How can a small helical protein cover a surface where greasy side chains lie among charged ones? Nonpolar groups gain from being shielded from water, while a charge pays for burial unless it finds a partner. This is the problem posed by a site made mostly of helices and loops on the PTS EIIA type-2 domain-containing protein from Enterococcus. All structures and binding effects described here are predictions rather than measurements.

The target sequence is: MDIGQLIDERFILFDEQIRTKEELFTQASVLFESSGVISNIKKYKNDLFRREKQTSTGIEDHFGIPHAKSKAVLRPAIAFVKSSPITDYQAIDGTAVTYSFVIAVPEKSTDDHLIILSNLARLLMHEGFRNAVKKAEDASDIINNIQSNQSEKREPV

The starting design, a minibinder of 76 residues in three helices, is: GKKMKLLEKIVDWLAELLADNPKYSPERNAGLTYAVIAIVYRDHFPDDSDEKFRKTSSEMLAFFNEQVAKRRKERQ

Each design is made from the best one so far, called the parent, and compared with it. Replacements are always in the binder.

What happens when I10W in helix 1 is combined with H44R in helix 2? The design ranks worse than the parent. Ile10 and His44 both rest against the target's Leu114, whereas the variant cannot be placed reliably. A bulky ring or a full charge may sit poorly beside that leucine, but the two effects cannot be separated.

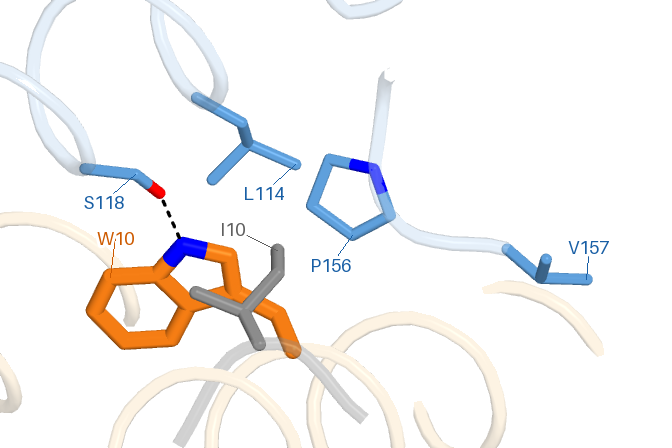
I10W is shown with target residues Leu114, Ser118, Pro156 and Val157, with the old side chain gray, the new one orange and the target's residues blue. Throughout, dashed lines are the polar contacts of just the one model drawn; the discussion ignores those that don't recur across predictions.

What does E16Q, an amide for an acid in helix 1, do? It is predicted to weaken binding. Glu16 only grazes the target's Arg154, and the glutamine variant has no dependable bound structure. Charges attract even without close contact, so the acid may contribute more than its position suggests.

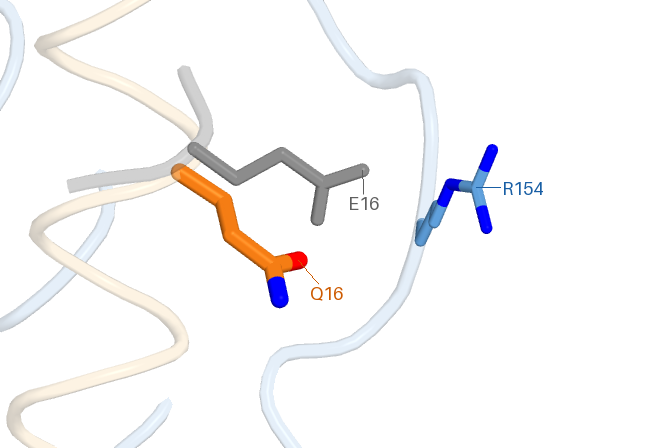
E16Q is laid onto the parent's pose beside target Arg154.

How do two aromatic replacements fare, L18F in helix 1 and L32Y in helix 2? Predicted binding is essentially unchanged, and the parent stays. Phe18 lies against the target's Met125, as Leu18 does. Tyr32 trades a backbone hydrogen bond to target Glu60 for bonds to the backbone of target Ala121 and Met125, while the binder's Thr33 loses touch with that methionine. Gains and losses plausibly cancel.

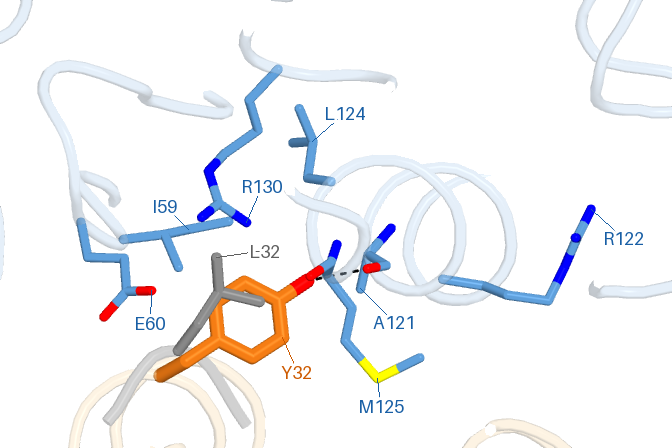
L32Y is shown among target residues including Ile59, Glu60, Ala121 and Met125.

What follows from R28Y in helix 2? The design is predicted to bind much more weakly. Arg28 forms a salt bridge with the target's Glu127, which a neutral tyrosine cannot reproduce. That loss is a likely cause, although the variant yields no trustworthy complex to confirm it.

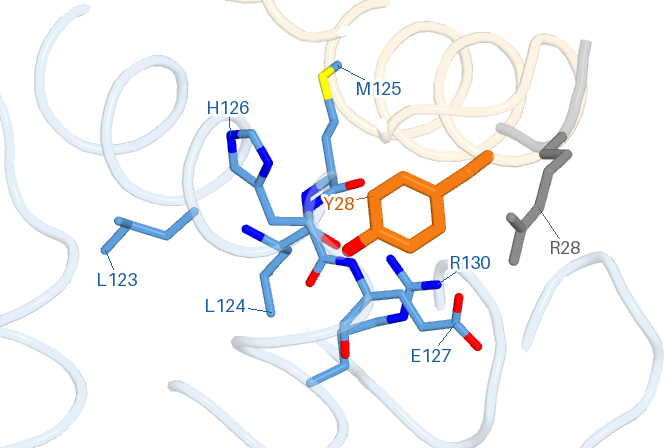
R28Y is overlaid on the parent's pose near target Met125, His126, Glu127 and Arg130.

And K9F, which puts a ring in place of a charge on helix 1? Predicted binding is greatly reduced. Lys9 has no steady partner on the target, and the variant's placement is uncertain, so contacts do not explain this result.

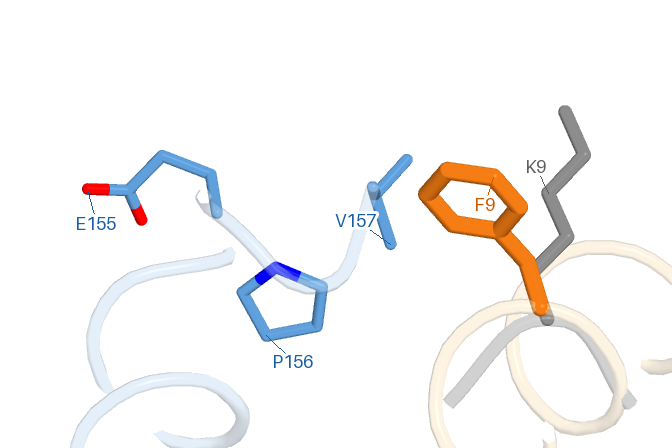
K9F is superposed on the parent's pose with target Glu155, Pro156 and Val157.

What is the effect of H44I in helix 2? It is predicted to strengthen binding greatly, and this design becomes the parent. Like the histidine, Ile44 leans on the target's Leu114, but a wholly nonpolar side chain probably suits that neighbour better. The binder's Leu18 and Phe64 also gain contacts with target His126 and Met125, respectively, though its Asp43 gives up a hydrogen bond to target His113.

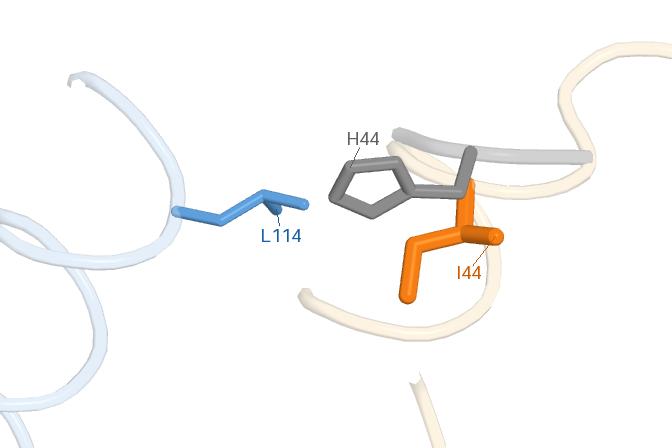
H44I is shown next to target Leu114.

How does this parent respond to W13R in helix 1? The modelled interface deteriorates sharply. Trp13 spreads across the target's Ser118, Asn119, Arg154 and Pro156, while Arg13 holds no lasting contact. The salt bridge from binder Arg28 to target Glu127 also disappears. Arginine lacks the broad ring and may be repelled by target Arg154.

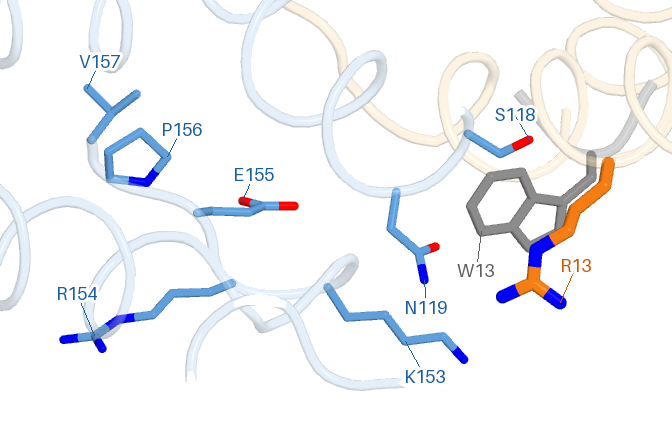
W13R is shown with target residues including Ser118, Asn119, Arg154 and Pro156.

What if L32Y is paired with D43L, both in helix 2? This design ranks far worse. In the parent, Leu32 touches target Glu60, Met125 and Arg130, and Asp43 makes a salt bridge with target Arg51 and a hydrogen bond to target His67. No reliable arrangement emerges for the variant. Since Tyr32 is tolerated in the earlier pairing, suspicion falls on Leu43, which can make neither polar bond, but it is not tested alone.

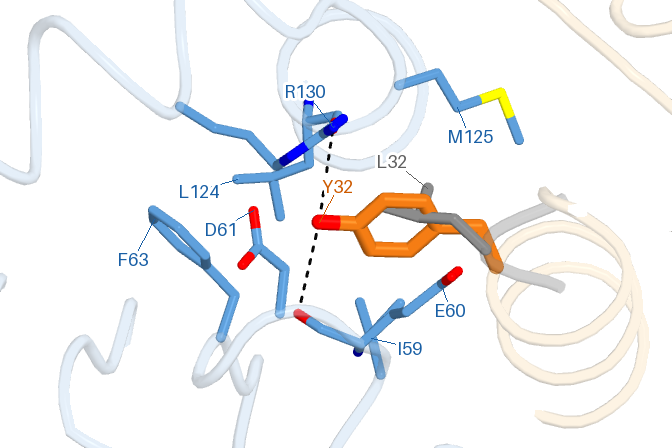
L32Y appears with target residues including Glu60, Met125 and Arg130.

What comes of two aspartates, W13D in helix 1 and N21D in the following loop? Predicted binding falls steeply. Asp21 keeps the asparagine's hydrogen bond to target His126 and adds a salt bridge to target Arg122, but Asp13 retains none of the tryptophan's packing. Given W13R, the missing ring is the likelier cause. A new salt bridge need not mean a better design.

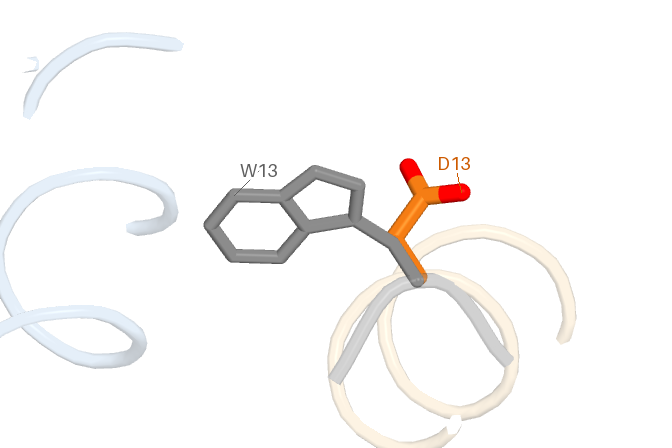
W13D is shown with the old binder laid onto the new pose and no target residue close enough to draw.

Where do E16D in helix 1 and Y24F in the loop lead? The design is predicted to bind more tightly, and both replacements are carried forward. Glu16 has no steady contact in the parent, whereas Asp16 forms a salt bridge with target Arg154. Tyr24 merely brushes target Met125, whereas Phe24, without the hydroxyl, settles against it. The binder's Trp13 also reaches target Arg122. Either replacement, or both, could account for the gain.

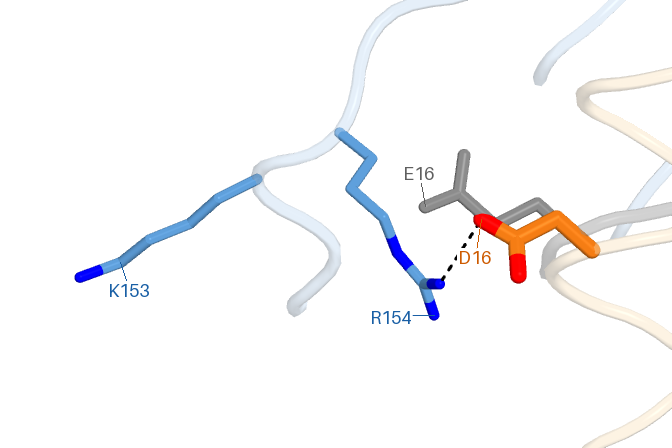
E16D is shown beside target Lys153 and Arg154.

How does W13M, a flexible nonpolar chain for the ring, compare? It is predicted to weaken binding severely. Trp13 now contacts the target's Ser118, Asn119, Arg122 and the stretch from Arg154 to Pro156, with a hydrogen bond to the backbone of Arg154. The methionine variant finds no convincing position. Hydrophobicity alone seems insufficient, as methionine offers neither the flat face nor the ring NH.

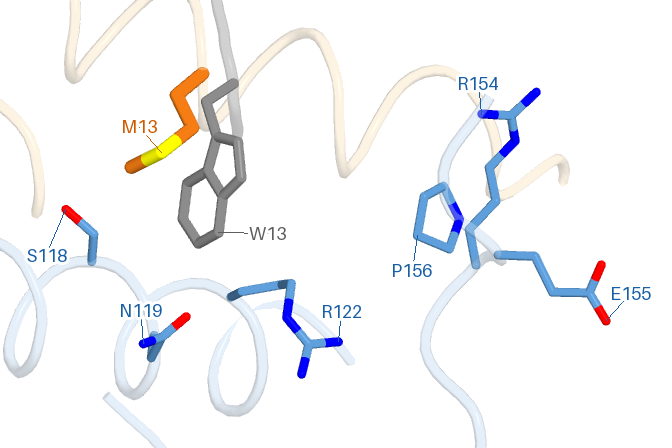
W13M is drawn with target residues including Ser118, Arg122, Arg154 and Pro156.

What does F24E do in the binder's loop? The design ranks far worse. Glu24 makes a hydrogen bond to the backbone of target Glu127, but the ring's contact with target Met125 is gone, and the binder's Trp13 and Leu14 both part from target Arg122. The new bond probably cannot repay the lost packing and the cost of drawing a charge out of water.

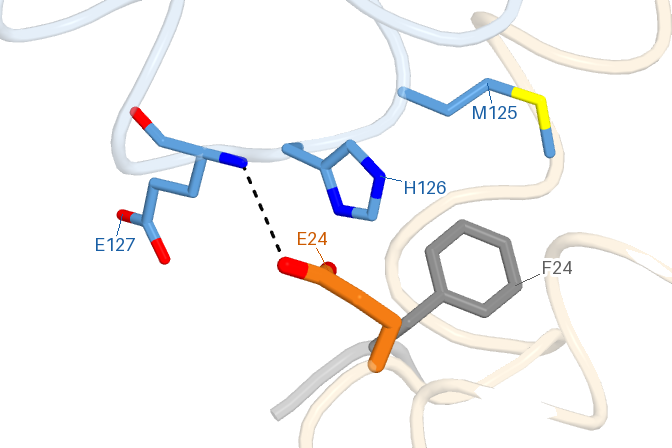
F24E is shown with target Met125, His126 and Glu127.

What about F53D, over in helix 3? Predicted binding is much reduced. Phe53 rests on the target's Thr55, and with aspartate the complex cannot be modelled with confidence. A small charged group presumably covers that threonine poorly, and aspartate also tends to destabilize helices.

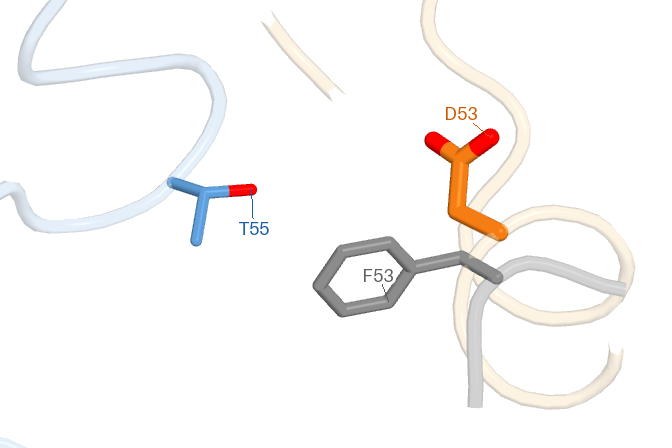
F53D is shown next to target Thr55.

What is the result of L6W, early in helix 1? The design is predicted to bind far more weakly. Leu6 touches the target's Leu114 and Val157, yet the larger Trp6 keeps no stable contact. The ring may simply be too big to fit where leucine does.

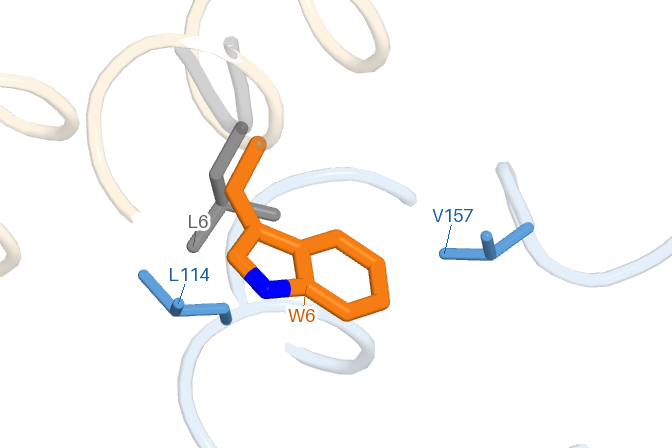
L6W appears with target Leu114 and Val157.

How do L32V and A35S act together in helix 2? The modelled interface deteriorates greatly. Val32 keeps the leucine's contacts with target Glu60 and Met125. Ala35 nestles against target Ile59 and Ile92, while Ser35 keeps only Ile59 and hydrogen-bonds to its backbone. A hydroxyl may be costly in this nonpolar spot, and valine favors helices less than leucine does, but the contacts hardly explain so large a drop or assign it to either replacement.

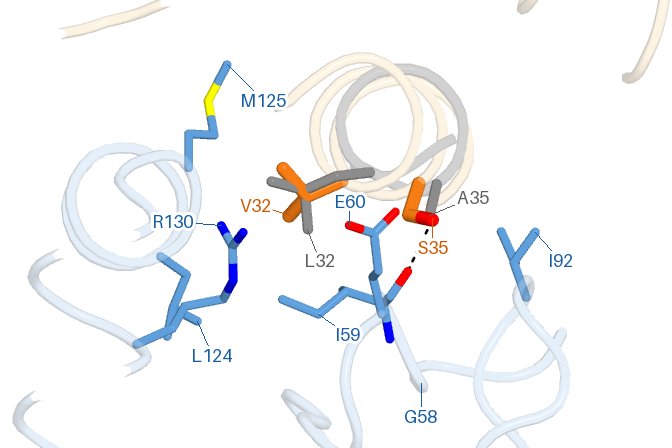
L32V and A35S are shown with target residues including Ile59, Glu60, Ile92 and Met125.

What happens with N21H in the loop? It ranks far worse than the parent. Asn21 both touches and hydrogen-bonds to the target's His126, while His21 only touches it, and the binder's Val36 loses target Met125. The compact amide probably places its bonding atoms where the ring cannot.

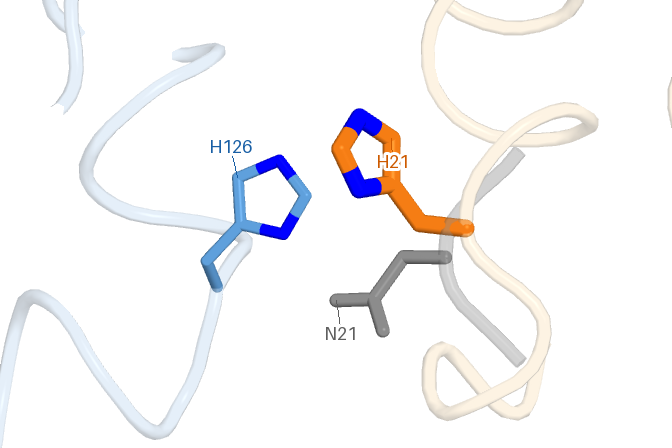
N21H is shown beside target His126.

What does L17D, an acid for a leucine in helix 1, bring? Predicted binding is improved, and this design becomes the parent. Leu17 lies against target Arg122 and Glu152. Asp17 stays against the arginine, now with a salt bridge, and adds a hydrogen bond to target His126. Meanwhile the binder's Asp16 switches from target Arg154 to Lys153, and its Phe24 slips off target Met125. Here the charge has partners waiting, which likely outweighs the loss of a nonpolar side chain.

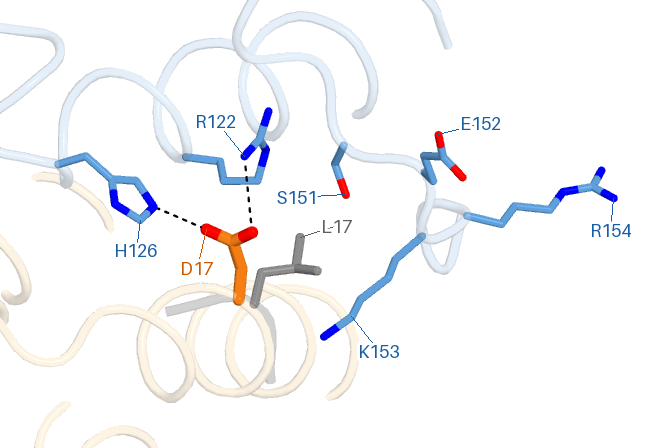
L17D is shown with target residues including Arg122, His126, Glu152 and Lys153.

What if D16E now restores the longer acid? Predicted binding stays about the same, so Asp16 is kept. Both side chains lie against target Lys153 and form a salt bridge with it. In this parent, at least, the acid's length seems to matter little.

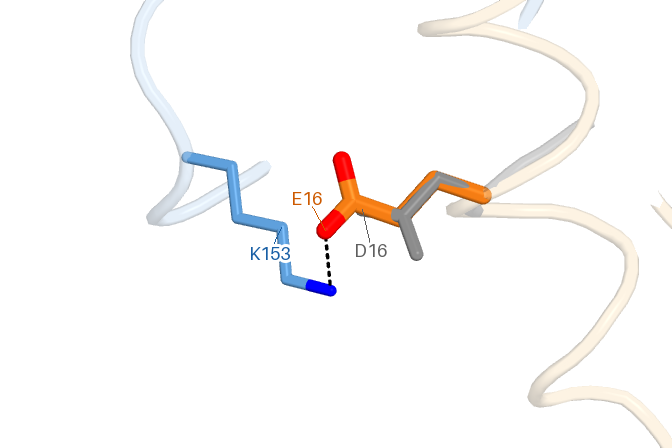
D16E is drawn next to target Lys153.

How does L6A, which trims a side chain in helix 1, turn out? The design ranks about level with the parent and is not adopted. Ala6 loses the leucine's contact with target Val157, and other contacts lapse, including the salt bridge from binder Asp20 to target Lys153. Set beside L6W, this suggests that the position tolerates losing bulk better than gaining it.

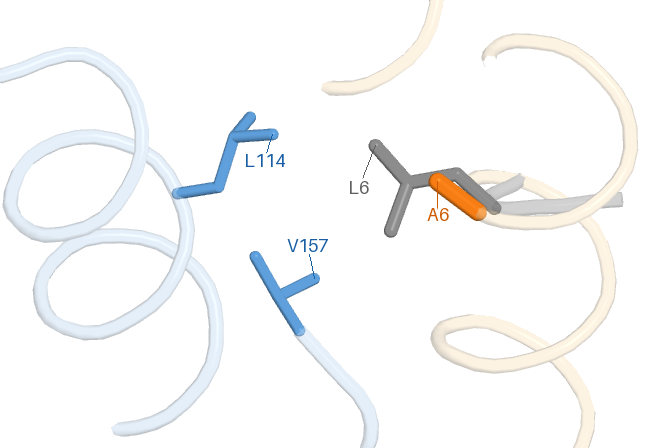
L6A is shown with target Leu114 and Val157.

The best design overall carries E16D, L17D, Y24F and H44I. It ranks far better than the start, and its interface is predicted with confidence.

Its sequence is: GKKMKLLEKIVDWLADDLADNPKFSPERNAGLTYAVIAIVYRDIFPDDSDEKFRKTSSEMLAFFNEQVAKRRKERQ

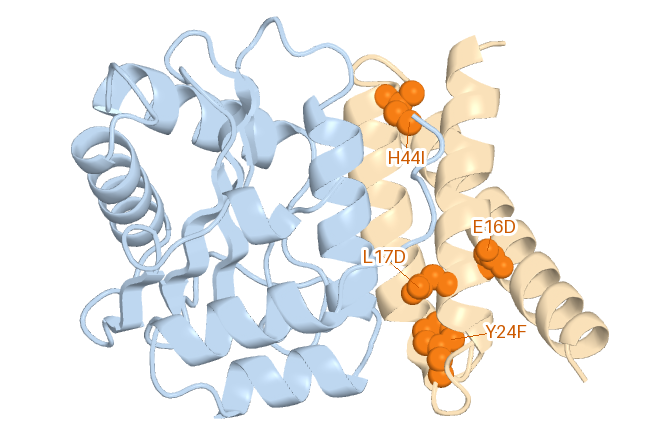
The whole final complex is shown with the target pale blue, the binder pale orange and the side chains that differ from the start as orange spheres.

What, then, does this target want from a binder? The predictions favor tryptophan at binder position 13, spanning the target helix around Ser118 and the loop around Pro156. They favor isoleucine at 44 against target Leu114 and phenylalanine at 53 against target Thr55. The binder's Leu18, Leu32, Val36 and Phe64 gather around target Met125, with a small Ala35 beside target Ile59 and Ile92, although none of these is tested alone. Position 24 does much better with phenylalanine than with an acid, even though its contact does not persist in the final model.

Among polar residues, the predictions favor those with matching partners: an acid of either length at binder position 16 for target Lys153, aspartate at 17 for target Arg122 and His126, asparagine at 21 for that same histidine, and probably aspartate at 43 for target Arg51 and His67. They disfavor aromatic replacements for the binder's Lys9 and Arg28, a bulky ring at 6, acids at 24 and 53, and every substitute tried for Trp13.